Designing a small helical binder for VPS25

The target was the ESCRT-II complex subunit VPS25 from Eremothecium: MSSCNGAKCDLITLPMPFPPIYDFPPLYTRQPNSLIRKQQLETWVNILIQHARENKGWLISHDGKLLEPKQDHSLFVNENIQRQVPDPFIDEIWVYALQKGTVLKHTNDSFYILWKSLDSWSSLLLQWFETTGKLNQVVTIYEIVSGDDSSAWEFYSMNEQICELALSKLVDRGRATMITNDGKVVAVKVV

The starting design was a 63-residue minibinder: MRKLTIEELIEKYSKLFPDFLEELVRPLKQKLEANGKNPSDKEIKKEILKILKDYFEYDDKNQ

Modelled complex:
């Protein structure tokens, strides 16, 4: 059987893991023109977000490697066109992403990736509590991100610190109370 | 790996990335209007092509 039968070829055709501009060689060279450079930075941030979303990734190292889930390949290195982003430009990309609010600093060498805003994650979490009958009861962070009732939701496998940050939006709105053990958030009650 | 000419690269990538070009157009038009001109579409296109040519030439020299 050949690998190419009508609808089956369409299903087997490899998904494009990156947008076409990822293979555009000048993307990797910091441009002195500020209008072009702003577009380069916007493009790199969009690539970071898309990469995180497609891999359900929550944490990326400074040099562009997914840490959750772990992948060894750097986003900033493109072997297909033999290009890489130099370290000073990588620094600039992360500064821009931080200013835009699309990432949060985890360590000096890693970043949480918000492929939805914290407000959007907060709204999705509230919807989960409402539709699965979890309001007005204590629910662990583990049950939210890894439990059987969350397995079909986009936040499934979410990094627990990001989950806490999103839930804190509900606390700020008077819709939730955090439950701590030794100063660590372990559960939440959403109303 | 066969290199494309600058003109071939501009043609290829301008067709593939129309949104990228639109995001260049807005601030460029604002800059030209601040100089007391209402630039025509032809003038804006000329400036965009100049910017793209400089982009490819800079990359070629500094890769």
């Amino acid at each position: 059987m050949s690998s190419c039968n009508g609808a089956k070829c369409d299903l087997i055709t490899l998904p494009m893991p990156f947008p076409p501009i990822y293979d555009f060689p000048p993307l990797y060279t910091r441009q002195p023109n500020s209008l072009i450079r702003k577009q380069q930075l916007e493009t790199w941030v969009n690539i970071l977000i898309q990469h995180a979303r497609e891999n359900k990734g929550w944490l990326i190292s400074h040099d562009g490697k997914l840490l959750e889930p772990k992948q060894d390949h750097s986003l900033f290195v493109n072997e297909n066109i033999q290009r890489q982003v130099p370290d000073p430009f990588i620094d600039e990309i992360w500064v821009y992403a931080l200013q835009k609010g699309t990432v949060l600093k985890h360590t000096n060498d890693s970043f949480y990736i918000l492929w939805k805003s914290l407000d959007s994650w907060s709204s999705l979490l509230l919807q989960w509590f409402e539709t699965t009958g979890k309001l007005n009861q204590v629910v662990t962070i583990y049950e939210i991100v890894s439990g059987d009732d969350s397995s079909a939701w986009e936040f499934y496998s979410m990094n627990e610190q990001i989950c806490e940050l999103a839930l804190s939006k509900l606390v700020d709105r008077g819709r939730a109370t955090m439950i701590t053990n030794d100063g660590k958030v372990v559960a939440v009650k959403v109303v | 790996m066969r290199k494309l000419t600058i003109e071939e690269l501009i043609e290829k990538y301008s067709k593939l990335f129309p949104d990228f070009l639109e995001e260049l157009v807005r601030p460029l038009k604002q800059k030209l209007e601040a100089n007391g001109k209402n630039p025509s579409d032809k003038e804006i296109k000329k400036e965009i092509l100049k910017i793209l040519k400089d982009y490819f030439e800079y990359d070629d020299k500094n890769q």

The site on the target comprised the helical residues Pro20, Ile21, Asp23, Pro25, Pro26, Leu27, Leu35, Ile36, Gln39, Gln40 and Thr43, and the loop residues Phe24, Thr29, Arg30, Gln31, Pro32, Asn33 and Arg83. All structures and binding effects described here were computed, and none were measured.

Each variant was made from the best design so far, called the incumbent, and compared with it. The first incumbent was the starting design, which could not be placed reliably on the target.

With Phe20His/Asn62Ser, the variant was predicted to roughly match the incumbent as a binder. These substitutions, in the binder's second and third helices, left its placement uncertain, so there were no contacts to interpret. Neither was kept.

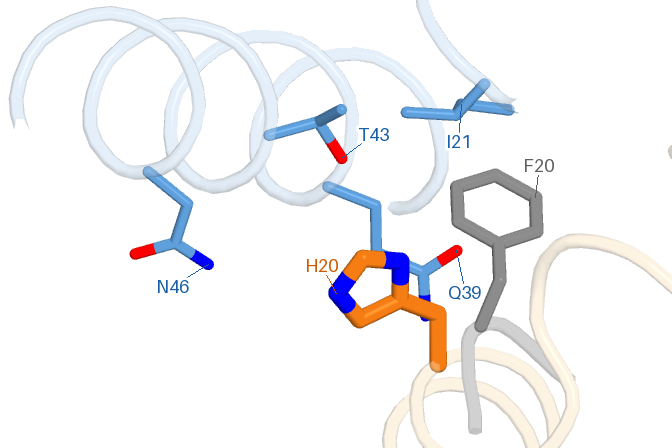
Phe20His with target Ile21, Gln39, Thr43 and Asn46; in the close-ups, old side chains are gray, new ones orange and target residues blue. Here and below, any dashes link polar atoms that lie close in one sampled model; the discussion ignores those that don't recur across predictions.

Binding was evaluated for Phe17Tyr, which made little predicted difference. The tyrosine, in the loop after the binder's first helix, could now be located against target Pro20, Ile21 and Phe24. Those nonpolar residues suit an aromatic ring, but the starting design remained the incumbent.

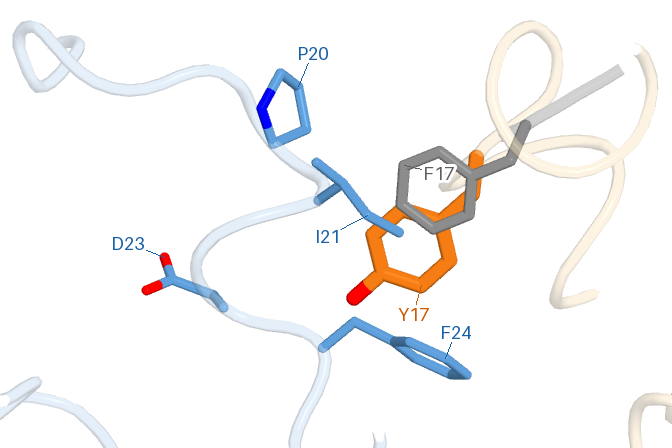
Phe17Tyr with target Pro20, Ile21, Asp23 and Phe24.

With Glu23Ile/Phe56Ser, binding was expected to be poorer. The variant lost a charge from the second helix and a ring from the third. Neither design had a dependable placement, and the two effects could not be separated.

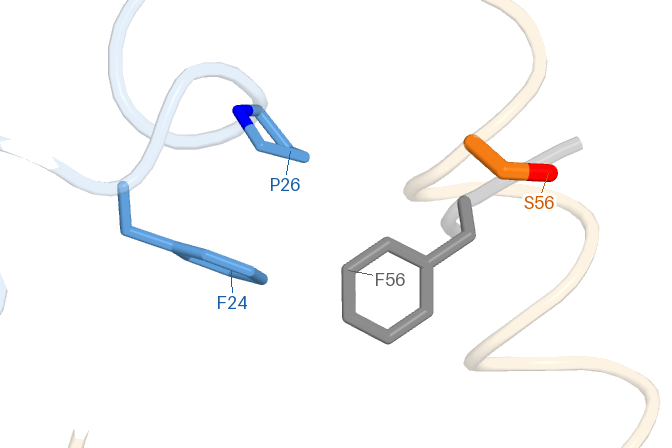
Phe56Ser with target Phe24 and Pro26.

The Phe17Tyr/Glu23Lys pair boosted predicted affinity and became the incumbent. The binder now had a defined position, with Tyr17 against target Ile21 and Gln39, and Lys23 just grazing that glutamine. Since Phe17Tyr alone had given no clear gain, the charge reversal at 23 appeared to contribute, either independently or with the tyrosine. Its faint contact did not explain how.

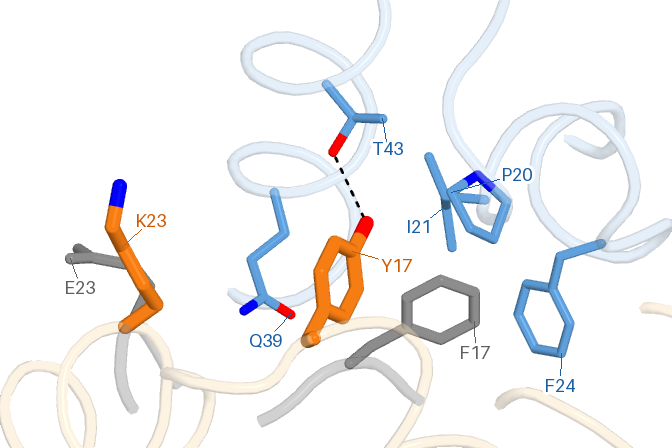
Phe17Tyr/Glu23Lys with target Pro20, Ile21, Phe24, Gln39 and Thr43.

Edited by Leu28Phe, the binder was predicted to bind less strongly. This second-helix leucine had rested against target Leu35, whereas the phenylalanine found no lasting partner and the binder shifted. Binder Tyr17 and Phe20 gained contacts, but binder Leu16 lost target Ile21 and Phe24, and binder Leu24 lost target Leu35. The larger ring may have been hard to accommodate in the earlier arrangement.

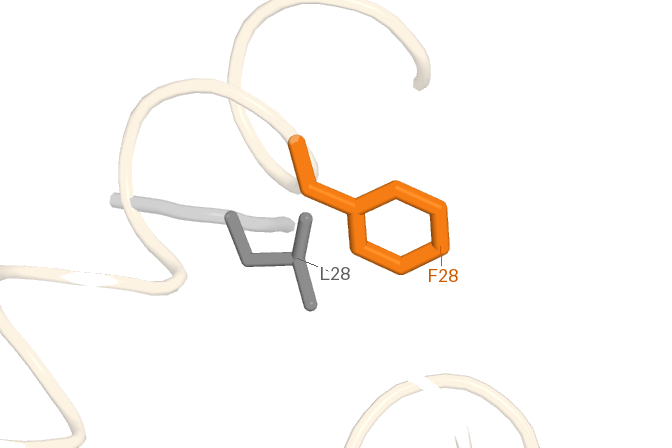
Leu28Phe, with the old binder laid onto the new pose and no target residue near enough to draw.

Ile51Lys left the incumbent much the better binder in the predictions. Ile51, in the third helix, had lain against target Ile36, and with lysine there the binder could no longer be placed reliably. Burying a charge against a hydrocarbon side chain is costly, which probably accounted for the loss.

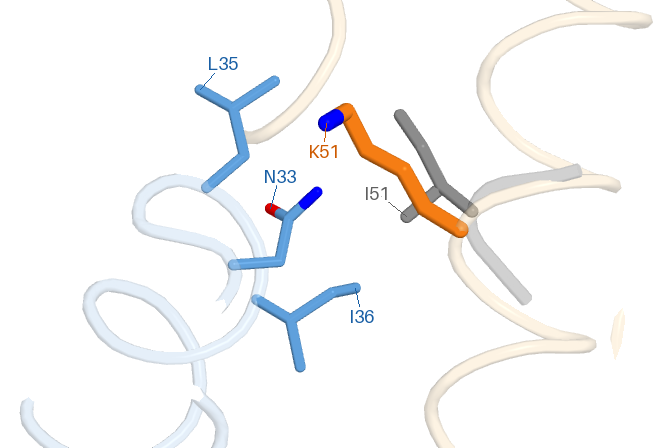
Ile51Lys laid onto the earlier pose, with target Asn33, Leu35 and Ile36.

Tyr13Asn/Asn62Gln hurt predicted binding. Tyr13, in the first helix, had leaned on target Phe24 and hydrogen-bonded to target Gln39, while binder Asn62 only brushed target Thr29. The variant's placement was uncertain. Losing the ring was the likelier cause, although neither substitution was tested alone.

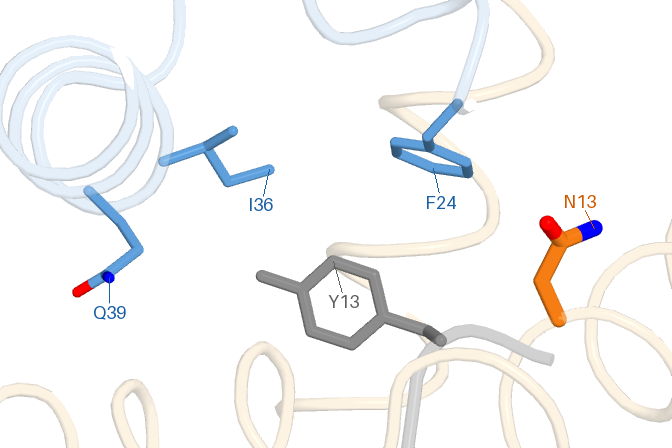
Tyr13Asn with target Phe24, Ile36 and Gln39.

With Asp54Trp, binding was expected to be far poorer. The third-helix aspartate had made only glancing contact with target Gln31, yet the variant had no dependable placement. So light a contact did not explain the loss. The tryptophan's bulk or the missing charge might have been responsible.

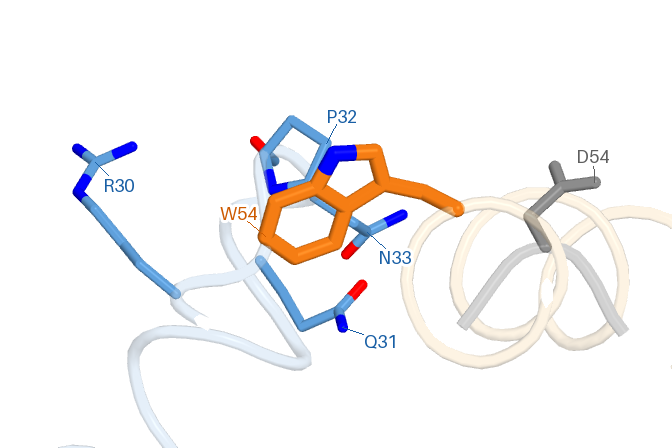
Asp54Trp laid onto the earlier pose, with target Arg30, Gln31, Pro32 and Asn33.

Phe20Tyr greatly boosted predicted affinity and became the incumbent. The phenylalanine had made no consistent target contact. The tyrosine settled among target Ile21, Phe24, Gln39 and Thr43, and formed a hydrogen bond with Gln39 that involved the backbone. Binder Tyr13 also gained target Pro25 and Pro26, and binder Tyr17 gained target Pro20, while binder Leu16 lost target Ile21 and Phe24. A ring with a polar tip plausibly suited this partly nonpolar, partly polar surface, and the added hydroxyl seemed to reseat its neighbours too.

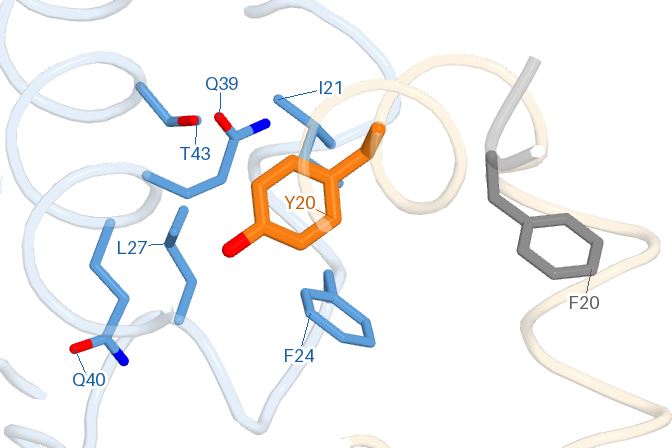
Phe20Tyr, with the old binder laid onto the new pose, and target Ile21, Phe24, Leu27, Gln39, Gln40 and Thr43.

Edited by Lys42Glu/Phe56Met, the binder was predicted to bind less strongly. In the third helix, position 42 had no regular target partner with either charge. Phe56 had covered target Phe24 and Pro26, whereas methionine only skimmed Pro26. Binder Tyr13 also lost that proline, though binder Tyr55 gained packing and a hydrogen bond with target Gln40. The contacts pointed toward the missing ring, but the charge reversal could not be excluded.

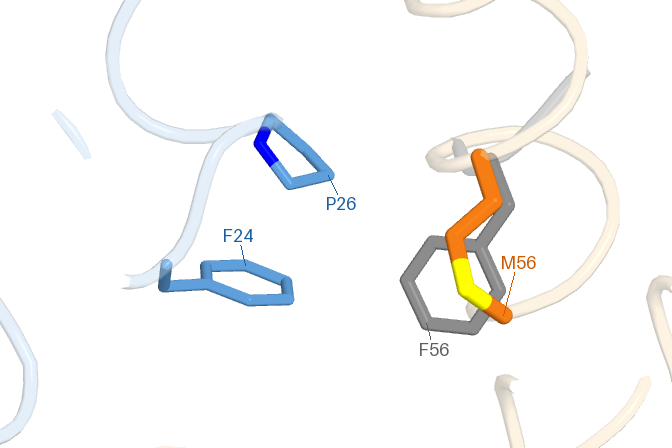
Phe56Met with target Phe24 and Pro26.

Tyr17Phe, a reversion, left the incumbent the better binder in the predictions. Both rings touched target Pro20, Ile21 and Phe24, and binder Lys31 even gained target Leu35, so the contacts did not account for the decline. The hydroxyl had made little difference in the starting design but apparently mattered here. The value of a substitution can depend on the rest of the sequence.

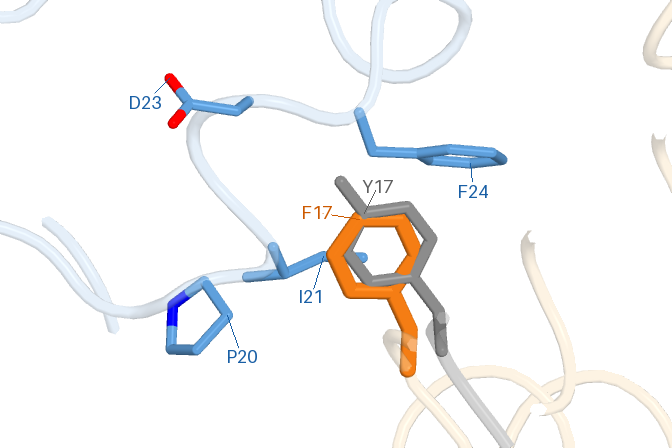
Tyr17Phe with target Pro20, Ile21, Asp23 and Phe24.

Binding was evaluated for Tyr20Leu, which hurt it badly in the predictions. Leucine kept only target Gln39, giving up Ile21, Phe24, Thr43 and the hydrogen bond. Binder Leu16 moved onto target Pro20, Ile21 and Phe24, while binder Tyr13 and Tyr17 lost their proline contacts. This largely undid the rearrangement seen with Phe20Tyr, suggesting that hydrophobicity alone was not enough at position 20.

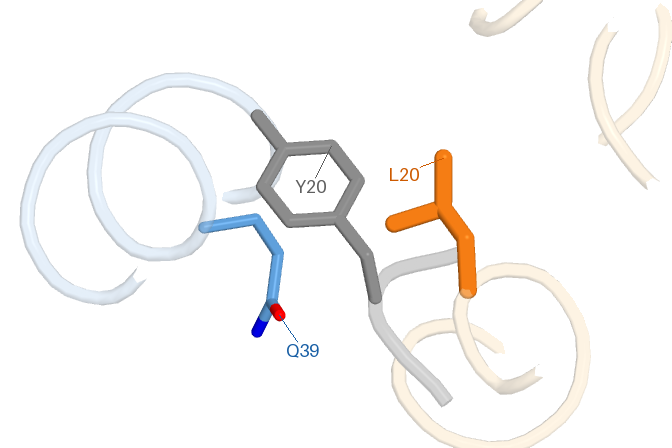
Tyr20Leu, with the old binder laid onto the new pose, and target Gln39.

With Phe56Glu/Asp59Phe, binding was expected to be far poorer. Phe56 had rested on target Phe24 and Pro26. Asp59, about a helical turn further along the binder, had touched target Pro26 and Thr29, hydrogen-bonded to Thr29 and formed a salt bridge with target Arg83. The variant could not be placed with confidence. It put a charge where the partners were nonpolar and a ring where an acid had paired, and either could have been damaging.

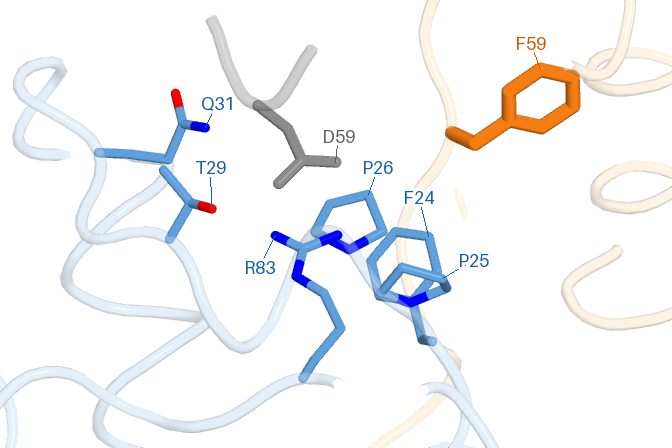
Asp59Phe laid onto the earlier pose, with target Phe24, Pro25, Pro26, Thr29, Gln31 and Arg83.

Ile51Leu raised predicted affinity and became the incumbent. Both side chains lay against target Ile36, so no new partner explained the gain. Leucine kept the hydrocarbon character that lysine had disrupted. It may have fitted more closely or steadied the third helix, since it generally favors helices more than isoleucine does.

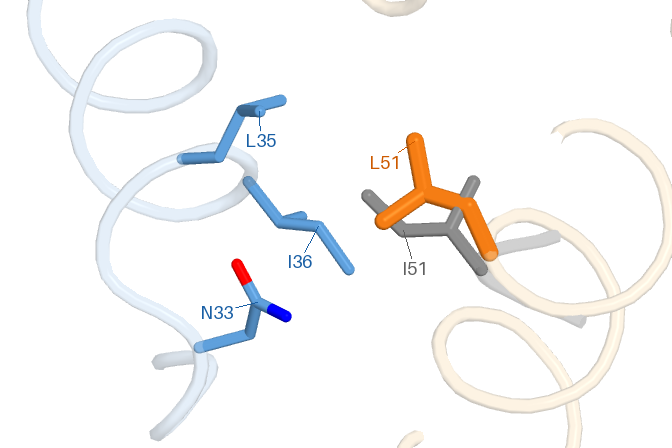
Ile51Leu with target Asn33, Leu35 and Ile36.

Edited by Tyr20Leu/Leu24Gln, the binder was predicted to bind far less strongly, and its placement became uncertain. Tyr20 had spanned target Ile21, Phe24, Gln39 and Thr43, while binder Leu24, a turn further along, had met target Ile36 and Gln39. Tyr20Leu had already been very costly alone, so the glutamine's own effect remained unknown.

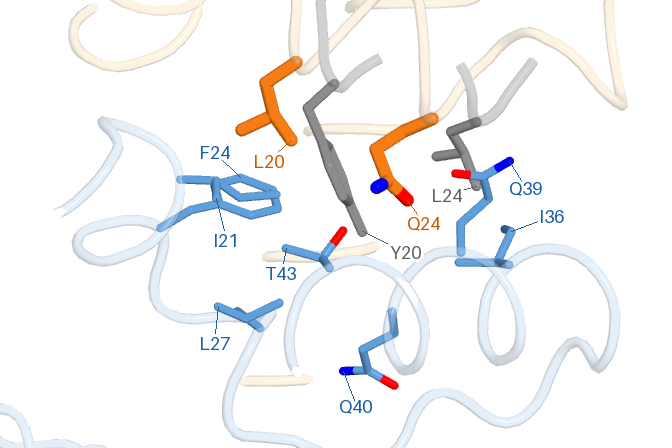
Tyr20Leu/Leu24Gln with target Ile21, Phe24, Leu27, Ile36, Gln39, Gln40 and Thr43.

Asp59Val left the incumbent far ahead in predicted binding. Valine still touched target Pro26 but lost the hydrogen bond and packing with Thr29 and the salt bridge with Arg83. Binder Tyr55 also lost a backbone hydrogen bond to target Gln31, and binder Tyr58 lost contact with the same residue. This single substitution suggested that the aspartate anchored the end of the third helix.

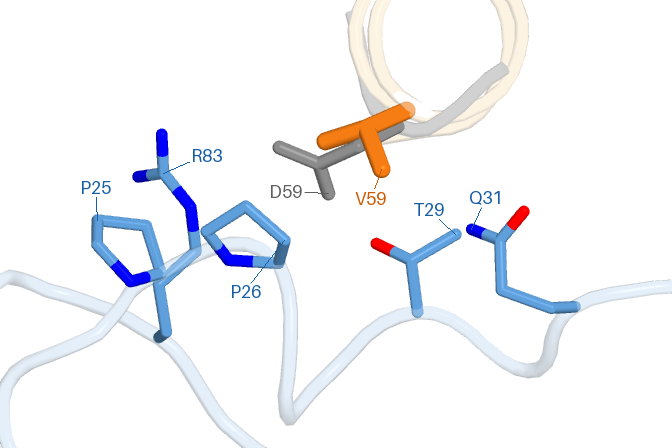
Asp59Val with target Pro25, Pro26, Thr29, Gln31 and Arg83.

Lys23Leu sharply hurt predicted binding. Both residues only grazed target Gln39, and binder Tyr13 lost target Pro26, changes that seemed too small for the outcome. Together with Glu23Ile/Phe56Ser and Phe17Tyr/Glu23Lys, the result hinted that this peripheral position preferred a positive charge to a hydrocarbon.

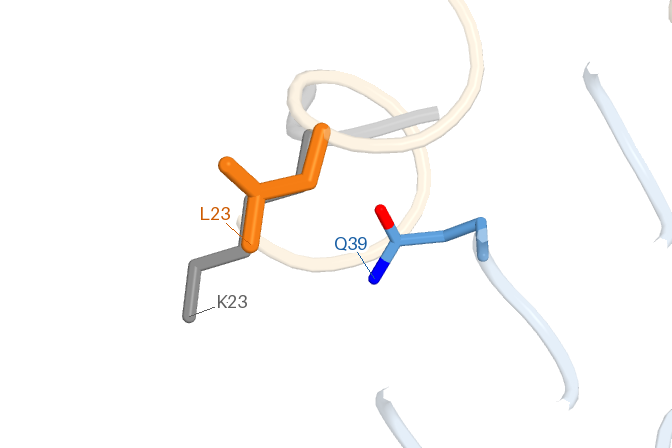
Lys23Leu with target Gln39.

With Tyr17Leu/Tyr55Asn, binding was expected to be far poorer. Tyr17 had covered target Pro20, Ile21 and Phe24. Tyr55, in the third helix, had reached target Phe24, Pro26, Gln31 and Ile36, with a backbone hydrogen bond to Gln31. Without these rings the binder had no reliable placement, and the loss could not be apportioned between them.

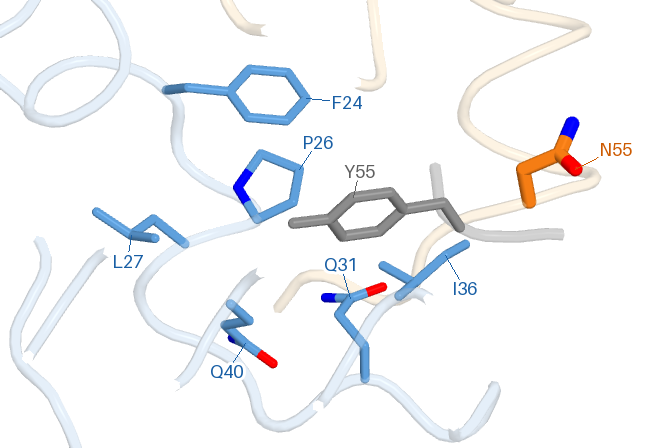
Tyr55Asn with target Phe24, Pro26, Leu27, Gln31, Ile36 and Gln40.

The best design overall carried Phe17Tyr/Phe20Tyr/Glu23Lys/Ile51Leu. It had a confidently modelled interface and was predicted to bind far better than the starting design.

Its sequence was: MRKLTIEELIEKYSKLYPDYLEKLVRPLKQKLEANGKNPSDKEIKKEILKLLKDYFEYDDKNQ

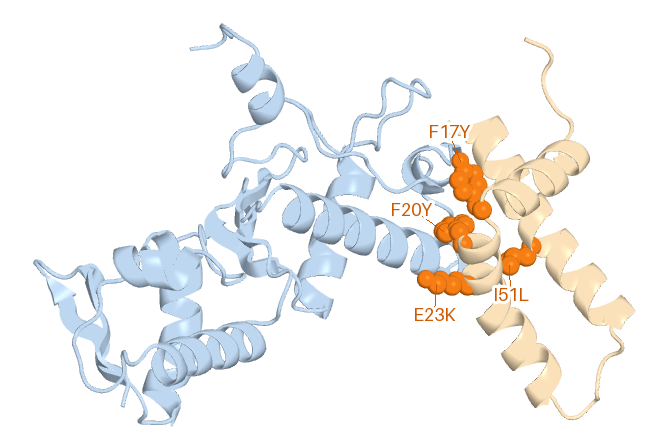
The final complex, with the target pale blue, the binder pale orange and side chains that differ from the start as orange spheres.

The predictions favored a binder that surrounded target Phe24 and the nearby prolines with aromatic rings, at binder positions 13, 17, 20, 55 and 56. Tyrosine was preferred to phenylalanine at 17 once the interface had formed, and strongly preferred at 20, where it also reached target Gln39 and Thr43. Support for the rings at 13, 55 and 56 was less direct, coming from contacts and paired substitutions.

Beside this cluster, the predictions favored leucine at binder position 51 against target Ile36, aspartate at 59 to pair with target Thr29 and Arg83, and lysine at 23. Binder Leu24, Pro27, Tyr58 and Gln63 completed the modelled interface, meeting target Ile36, Leu35, Pro32 and Arg83 respectively, though their individual value was not established. The predictions argued against shrinking the interface rings, putting a charge at 51, placing nonpolar residues at 23 or 59, and adding bulky rings at 28 or 54.